Substitutions in a minibinder against a Knr4/Smi1-like protein

The target is a Knr4/Smi1-like domain-containing protein from Bacillaceae, and the sequence used here may be just one domain of it. The binding site spans several strands, the neighboring loops and part of a helix, and it mixes charged, polar and hydrophobic side chains.

Target sequence: MSHIEWDNPDKLVSRHYVLEVARKMGVHFPQDYIECVLENNGASAEPEAFDVNEVERVFGSLLSYDEKRIENILKIYEKYKGTIPNQVILFAIDPSGNLICFDYKNHEENPIVIYWEHEGAWEKKVLIKSEGITTEEAEKVARENVFFVANTFTELLSKLHD

Starting binder, a helical design of 94 residues: GKVDKDKLREILKILDKLLEELDDEDEEVDEEEVEEAAEELMKYLPPEDAEKLAKRAELYRIWYKAQKDPDQKRRTIYHFLKFMRRLVVRGLRQ

Predicted structure:
């Protein structure tokens, strides 16, 4: 029934390496995501649209485990790790640079799927310095850019439409 | 309509070259070359796919202009090139 055509995959990646990346990020990836990545590393989805609070967004591409790629998962993680909230782990990116992520807050083994908007987001260290707020307050501010998408990776895929 | 697969293979080589250049953070992509690839591709796509390409090119142009971060501008182009590549591969499978 699903229905997702995965286009332009990068070279295949081993399960071992995907798990190694998860360990570097301090999380366990959901099994449905891992299985998808093993077949469709770095691929784009068709259909690609989904709704976030009644605003249509574009899935874009899975972040790639190929270290050569501009959208390699570790490269994008390094770019945003000081800006995204704690316990939020990116796995896909849209054409505007917004992230689709697993959110492990209160869901250590069964993360939900969220959309993170990069526009207007500040590095937390910069925010603490400029606003004179605590680390805890900066974390709450960072979560203002997080929007619920789905309860699982598979549910996200079921929401993709033309 | 019959698809000219030799032309699509030629365009695929151009798209793959551009995508490889974008993987090198020190290389700039020639925006004119991207636009020329899109215009060339439209000539060899079925009308329905050419219309999809025209609509998507306009949307990506809007996204591109809205970005202030050069790295994000590159990624916007990267996604557009991958979209064009999808249409080429679809045409080659016809």
């Amino acid at each position: 029934m699903s229905h997702i055509e995965w286009d332009n995959p990068d070279k295949l990646v081993s399960r071992h390496y995907v798990l190694e990346v998860a360990r570097k990020m301090g999380v366990h990836f959901p099994q449905d995501y891992i299985e998808c990545v093993l077949e469709n590393n770095g691929a784009s989805a068709e259909p690609e649209a989904f709704d976030v609070n009644e605003v249509e967004r574009v899935f874009g591409s899975l972040l790639s485990y190929d270290e050569k790629r501009i959208e390699n998962i570790l490269k994008i993680y390094e770019k945003y790790k000081g800006t995204i909230p704690n316990q939020v782990i990116l796995f896909a990116i849209d054409p505007s640079g917004n992230l689709i992520c697993f959110d492990y807050k209160n869901h250590e083994e069964n993360p939900i799927v969220i959309y993170w908007e990069h526009e207007g987001a500040w590095e937390k260290k910069v925010l603490i310095k400029s606003e004179g707020i605590t680390t805890e307050e900066a974390e709450k501010v960072a979560r203002e850019n997080v929007f619920f998408v789905a309860n699982t990776f598979t549910e996200l895929l079921s929401k993709l439409h033309d | 309509g019959k698809v000219d697969k030799d032309k699509l293979r030629e365009i695929l080589k151009i798209l793959d070259k551009l995508l490889e250049e974008l993987d090198d953070e020190d290389e700039e992509v020639d925006e004119e070359e991207v636009e020329e690839a899109a215009e060339e591709l439209m000539k060899y796509l079925p009308p329905e796919d050419a219309e999809k390409l025209a609509k998507r090119a306009e949307l990506y142009r809007i996204w591109y202009k809205a970005q202030k971060d050069p790295d994000q501008k590159r990624r916007t182009i990267y996604h557009f090139l991958k979209f064009m590549r999808r249409l080429v591969v679809r045409g080659l499978r016809q």

All structures and effects on binding described here are computed predictions, not laboratory measurements. Each trial makes one substitution in the current lead, meaning the best design so far, and is judged against it.

Trial 1 is R75E, in binder helix 4. The arginine packs against target I70, E71, I76 and K79 and hydrogen bonds to target Y80, although its positive charge lies close to that of K79. In this binder, R75E is predicted to reduce binding sharply, and it is dropped. The glutamate still touches target I70 and E71, but loses the other contacts and brings its negative charge near E71. The salt bridge from binder D71 to target K79 also disappears. Reversing the charge seems to exchange one repulsion for another while giving up the arginine's reach.

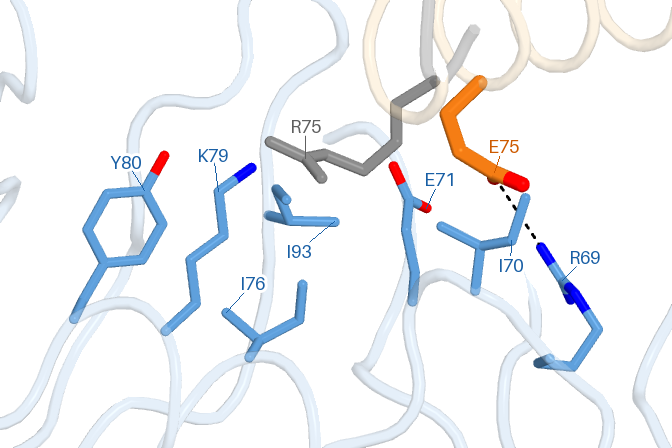
R75E beside target I70, E71, I76, K79 and Y80, with the old side chain in gray, the new one in orange and target residues in blue. The close-ups each come from a single predicted structure, whose polar contacts are dashed; some don't hold up in repeat predictions, and the text doesn't count them.

Trial 2 is Q67F, in the binder loop before helix 4, where the glutamine only grazes target S96 and H118. Compared with the current lead, Q67F is predicted to lower affinity for the target, so the glutamine stays. The phenylalanine packs against both residues, but binder Y60 loses its contact with target P95. A hydrophobic ring may gain too little from these polar neighbors to offset that shift.

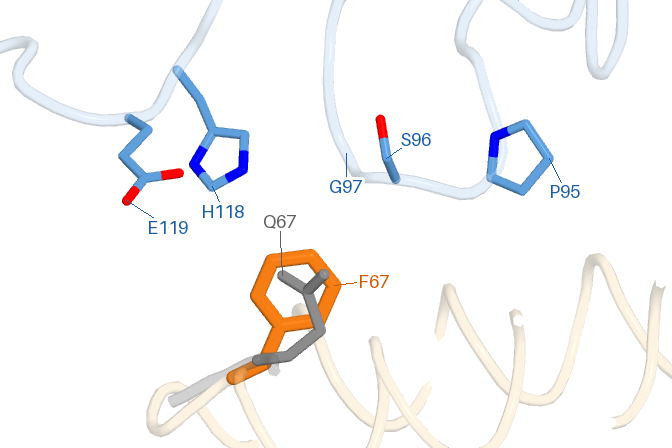
Q67F with target S96, H118 and nearby residues.

Trial 3 is R75Q, which puts a neutral amide in place of the binder arginine that reaches target I76, K79 and Y80. Relative to the current lead, predicted binding deteriorates, and the substitution is discarded. The glutamine makes only glancing contact with target E71, I93, P95 and G97. Relief from the like charge near target K79 apparently does not repay the lost packing and the hydrogen bond to Y80.

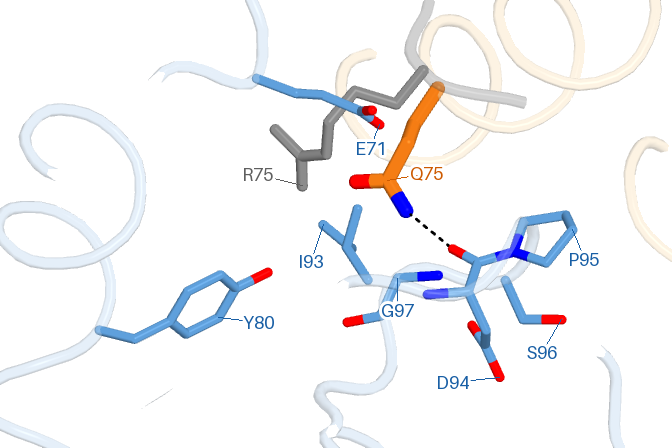
R75Q with target E71, Y80, I93, P95 and G97.

Trial 4 is R75K, which keeps a positive charge where the binder arginine lies across target I70, E71, I76 and K79 and bonds to Y80. In the presence of R75K, modelled binding appears greatly diminished, and the lead is unchanged. The lysine retains the packing on target I70 and E71 and the like charge near K79, but no longer engages I76 or Y80. All three replacements lose those partners, which suggests that arginine's length and flat, hydrogen-bonding guanidinium group matter more here than charge alone.

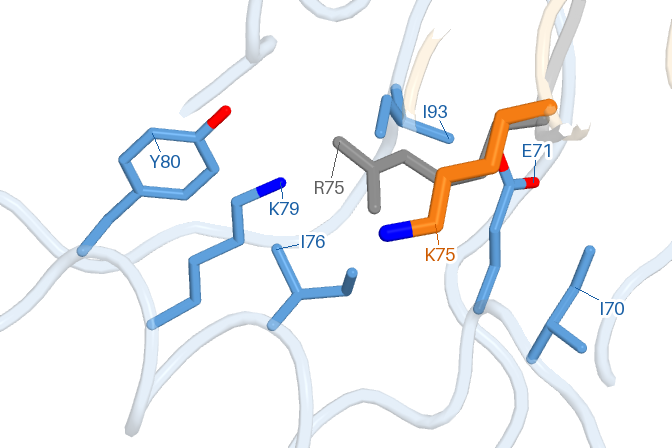
R75K with target I70, E71, I76, K79 and Y80.

Trial 5 is T76Y, in binder helix 4. The threonine hydrogen bonds to the backbone of target P95. In this binder, T76Y reduces predicted binding and is not kept. The tyrosine packs on target P95 and S96, but the hydrogen bond is gone, and binder W63 loses its hold on P95. A short side chain probably places its hydroxyl at the right distance from the backbone while leaving room for its neighbors.

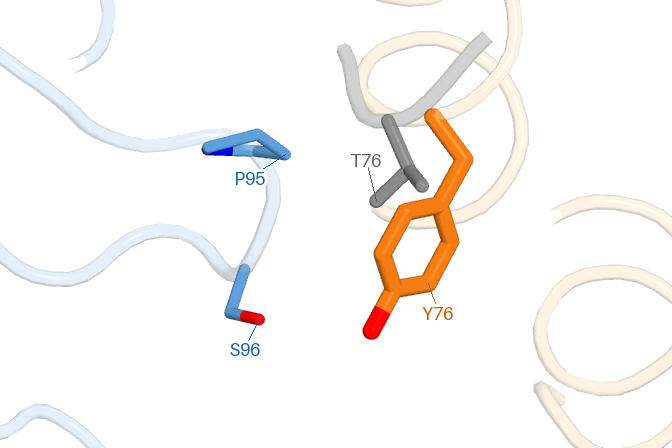
T76Y with target P95 and S96.

Trial 6 is R93N, near the end of binder helix 4, where the arginine forms a salt bridge with target E5. Compared with the current lead, R93N is predicted to leave affinity about the same, and the arginine is retained. The asparagine has no stable contact with the target. The salt bridge therefore seems to add little, as is common for ion pairs at the edge of an interface, where water competes for both charges.

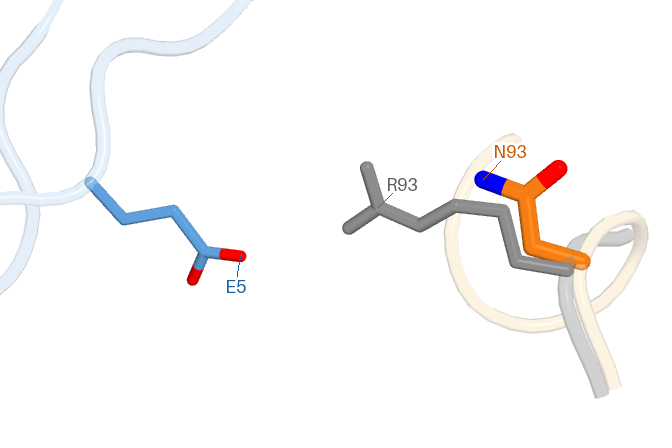
R93N with target E5.

Trial 7 is W63V, in binder helix 3. The tryptophan packs against target V58 and P95. Relative to the current lead, computed binding deteriorates severely, and the valine is rejected. It touches target S96 but neither of the former partners. The broad indole ring can cover both hydrophobic residues, and a small branched side chain likely leaves that patch poorly filled.

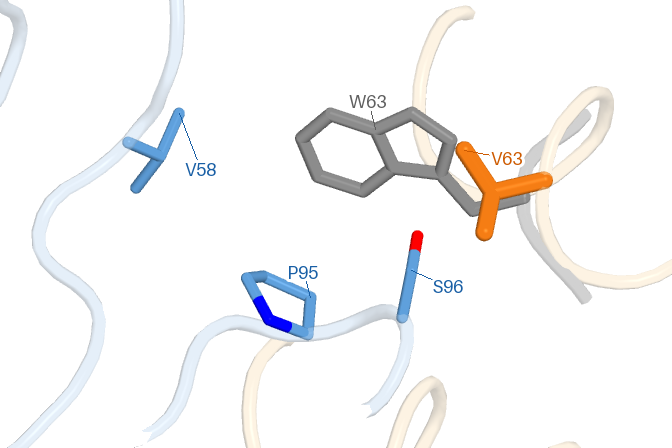
W63V with target V58, P95 and S96.

Trial 8 is H79F, in binder helix 4. The histidine sits among target G60, S61, E71, I93, D94 and P95 and hydrogen bonds to E71. With H79F present, predicted binding appears much weaker, so the lead stands. The phenylalanine keeps most of the packing but loses contact with target E71, and its ring cannot make the hydrogen bond. Binder Y78 and D23 also lose their contacts with target I70. This pocket seems to need a polar partner for the glutamate, beyond something that simply fills it.

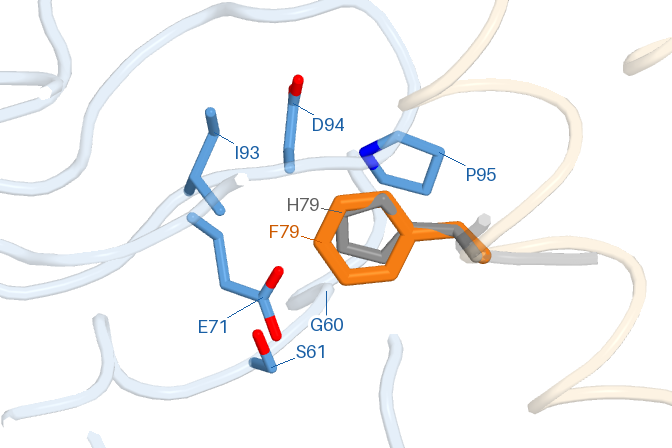
H79F with target G60, S61, E71, I93, D94 and P95.

Trial 9 is R86K, further along binder helix 4. The arginine packs on target D7 and E46 and forms salt bridges with D7, E46 and E48. In this binder, R86K is predicted to boost binding, and the variant becomes the current lead. The lysine packs on target D7 and keeps the salt bridge to E46. It remains a positive charge facing an acidic patch, but its contacts are sparser and do not explain the gain.

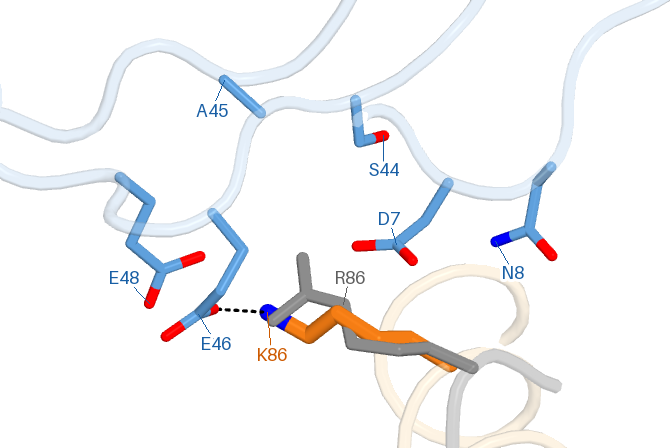
R86K with target D7, E46, E48 and nearby residues.

Trial 10 is Y78K, in helix 4 of the lead that now carries K86. The tyrosine packs against target I70 and E71. Compared with the current lead, Y78K is predicted to reduce affinity greatly, and it is set aside. The lysine still touches both residues and gains a salt bridge to target E71, but it also sits near the positive target R69. Binder H79 meanwhile loses packing on target E71 and I93. The new ion pair probably cannot make up for the repulsion and the loss of a broad ring against I70.

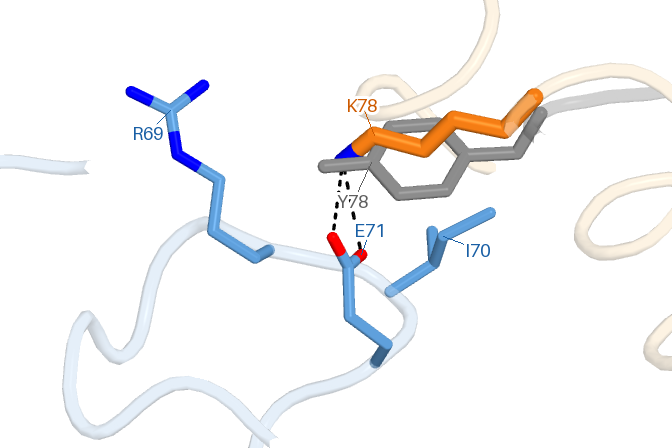
Y78K with target R69, I70 and E71.

Trial 11 is K82L, in binder helix 4. The lysine hydrogen bonds to target S61 and to the backbone of target G42, while its own backbone bonds to target N8. Against the current lead, modelled binding declines, and the lysine stays. The leucine preserves the backbone bond and packs on target N8, but has no polar group to offer G42 or S61. Those bonds from the lysine's amino group appear to be worth more than the added packing.

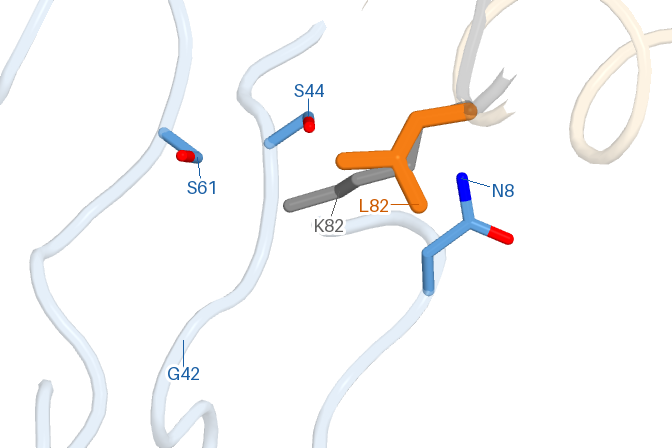
K82L with target N8, G42, S44 and S61.

Trial 12 is H79Q. In the current lead, the binder histidine packs on target G60, E71, I93, D94 and P95 and hydrogen bonds to E71. In the presence of H79Q, computed binding appears enhanced, and the design with both K86 and Q79 becomes the lead. The glutamine packs less widely, on target G60 and P95, but hydrogen bonds to both S61 and E71. Nearby, binder K82 gains a salt bridge with target E71, and binder Q72 trades its bond to the backbone of target P95 for one to Y80. Taken with H79F, this suggests that satisfying the pocket's polar groups matters more than filling it with a ring.

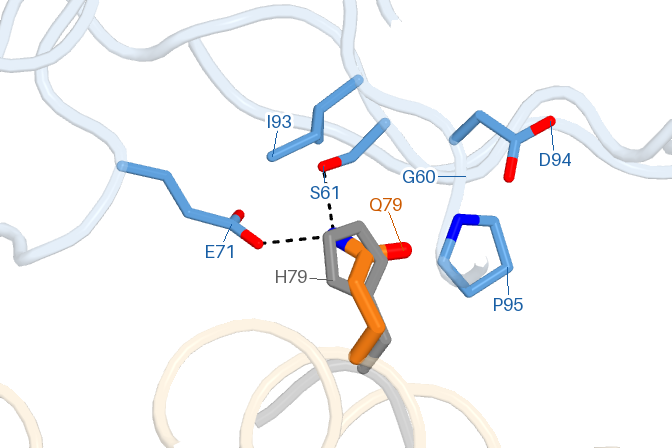
H79Q with target G60, S61, E71, I93, D94 and P95.

Trial 13 is F83I, in binder helix 4, where the phenylalanine just brushes target E48. In this binder, F83I is predicted to cut binding sharply and is not carried forward. The isoleucine brushes the same residue, and binder K52 gains a salt bridge with target E46, so the contacts do not account for the loss. One possibility is that the ring supports the binder's own helix packing.

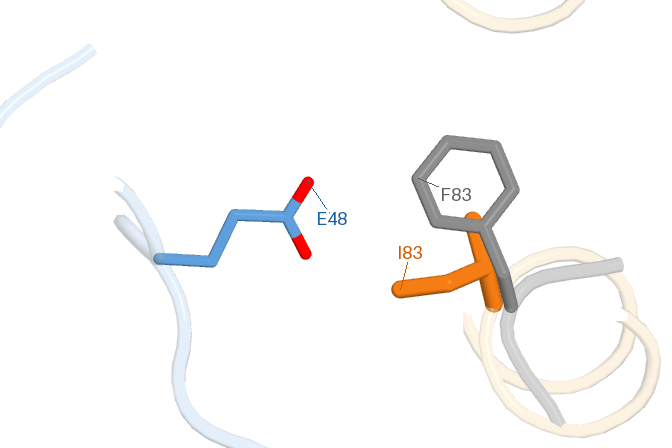
F83I with target E48.

Trial 14 is D23H, in binder helix 1. The aspartate packs on target R69, forms a salt bridge with it and hydrogen bonds to the backbone of target I70. Compared with the current lead, D23H is expected to lower affinity steeply, so the aspartate remains. The histidine packs on and hydrogen bonds to both residues, but the direct salt bridge is lost. Binder E20 pairs with target R69 instead, while binder Q72 and R90 lose contacts elsewhere. A negative charge at position 23 itself may be what holds this side of the interface in place.

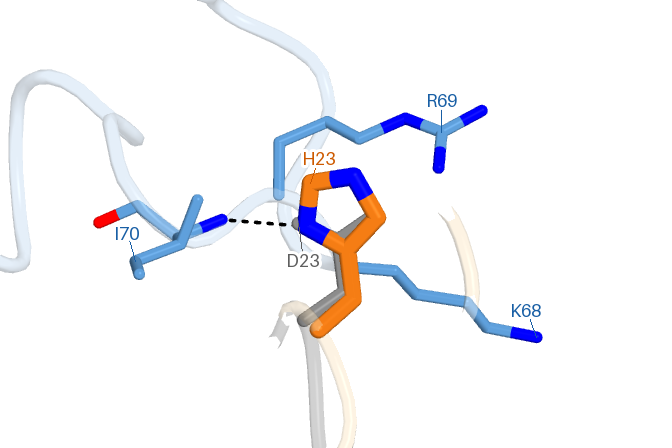
D23H with target K68, R69 and I70.

Trial 15 is D71K, at the start of binder helix 4. The aspartate forms a salt bridge with target K79. Relative to the current lead, predicted binding deteriorates substantially, and the substitution is dropped. The new lysine hardly contacts target K79. The reversal removes an attraction and adds positive charge where target K79 and binder R75 already lie close together, which probably explains the size of the loss.

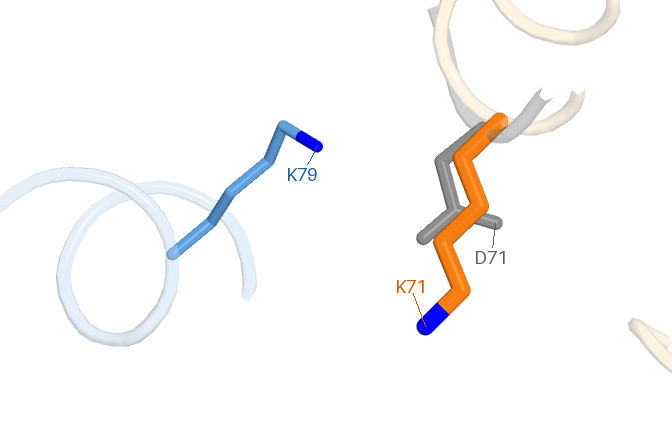
D71K with target K79.

Trial 16 is L59N, in binder helix 3, where the leucine makes no consistent contact with the target. With L59N present, modelled binding appears essentially unaffected, and the lead keeps its leucine. The asparagine does not engage the target either, so the position seems to contribute little to the interface.

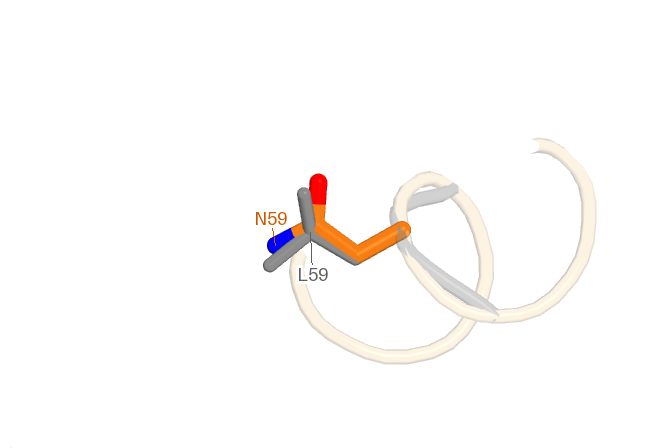
L59N, with no target residue near enough to be drawn.

The best design overall carries R86K and H79Q. It is predicted to bind far better than the starting design, and its interface is modelled with confidence.

Final binder: GKVDKDKLREILKILDKLLEELDDEDEEVDEEEVEEAAEELMKYLPPEDAEKLAKRAELYRIWYKAQKDPDQKRRTIYQFLKFMRKLVVRGLRQ

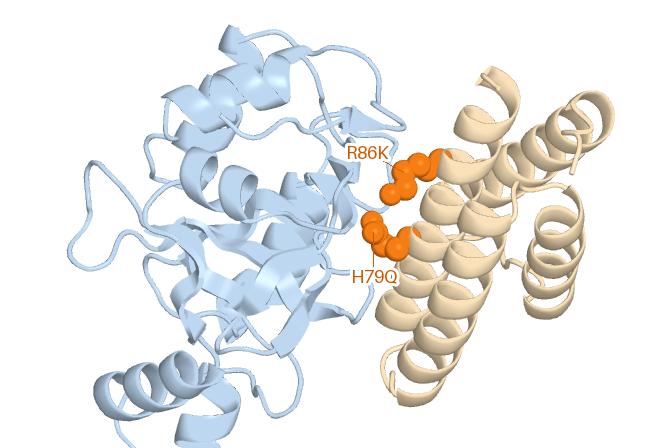
The whole final complex, with the target in pale blue, the binder in pale orange and the side chains changed by H79Q and R86K as orange spheres.

The predictions favor a binder whose helix 4 carries most of the interface through well-placed polar groups. On the binder, they favor glutamine at 79 to bond with target S61 and E71, lysine at 82 for target G42, S61 and E71, and threonine at 76 for the backbone of target P95. Binder position 75 does best with arginine, which reaches target I76 and Y80, whereas 86 does better with lysine against the acidic patch of target D7, E46 and E48. Aspartates at binder 23 and 71 suit target R69 and K79.

Aromatic rings are favored at binder 63, over target P95, at 78, against target I70, and at 83, for reasons the contacts leave open. Binder positions 59 and 93 tolerate asparagine. The predictions argue against trading hydrogen-bonding side chains for hydrophobic ones, shrinking the favored rings, and adding positive charge beside target R69 or K79. A new contact is no guarantee of better predicted binding when it displaces an interaction already suited to this target.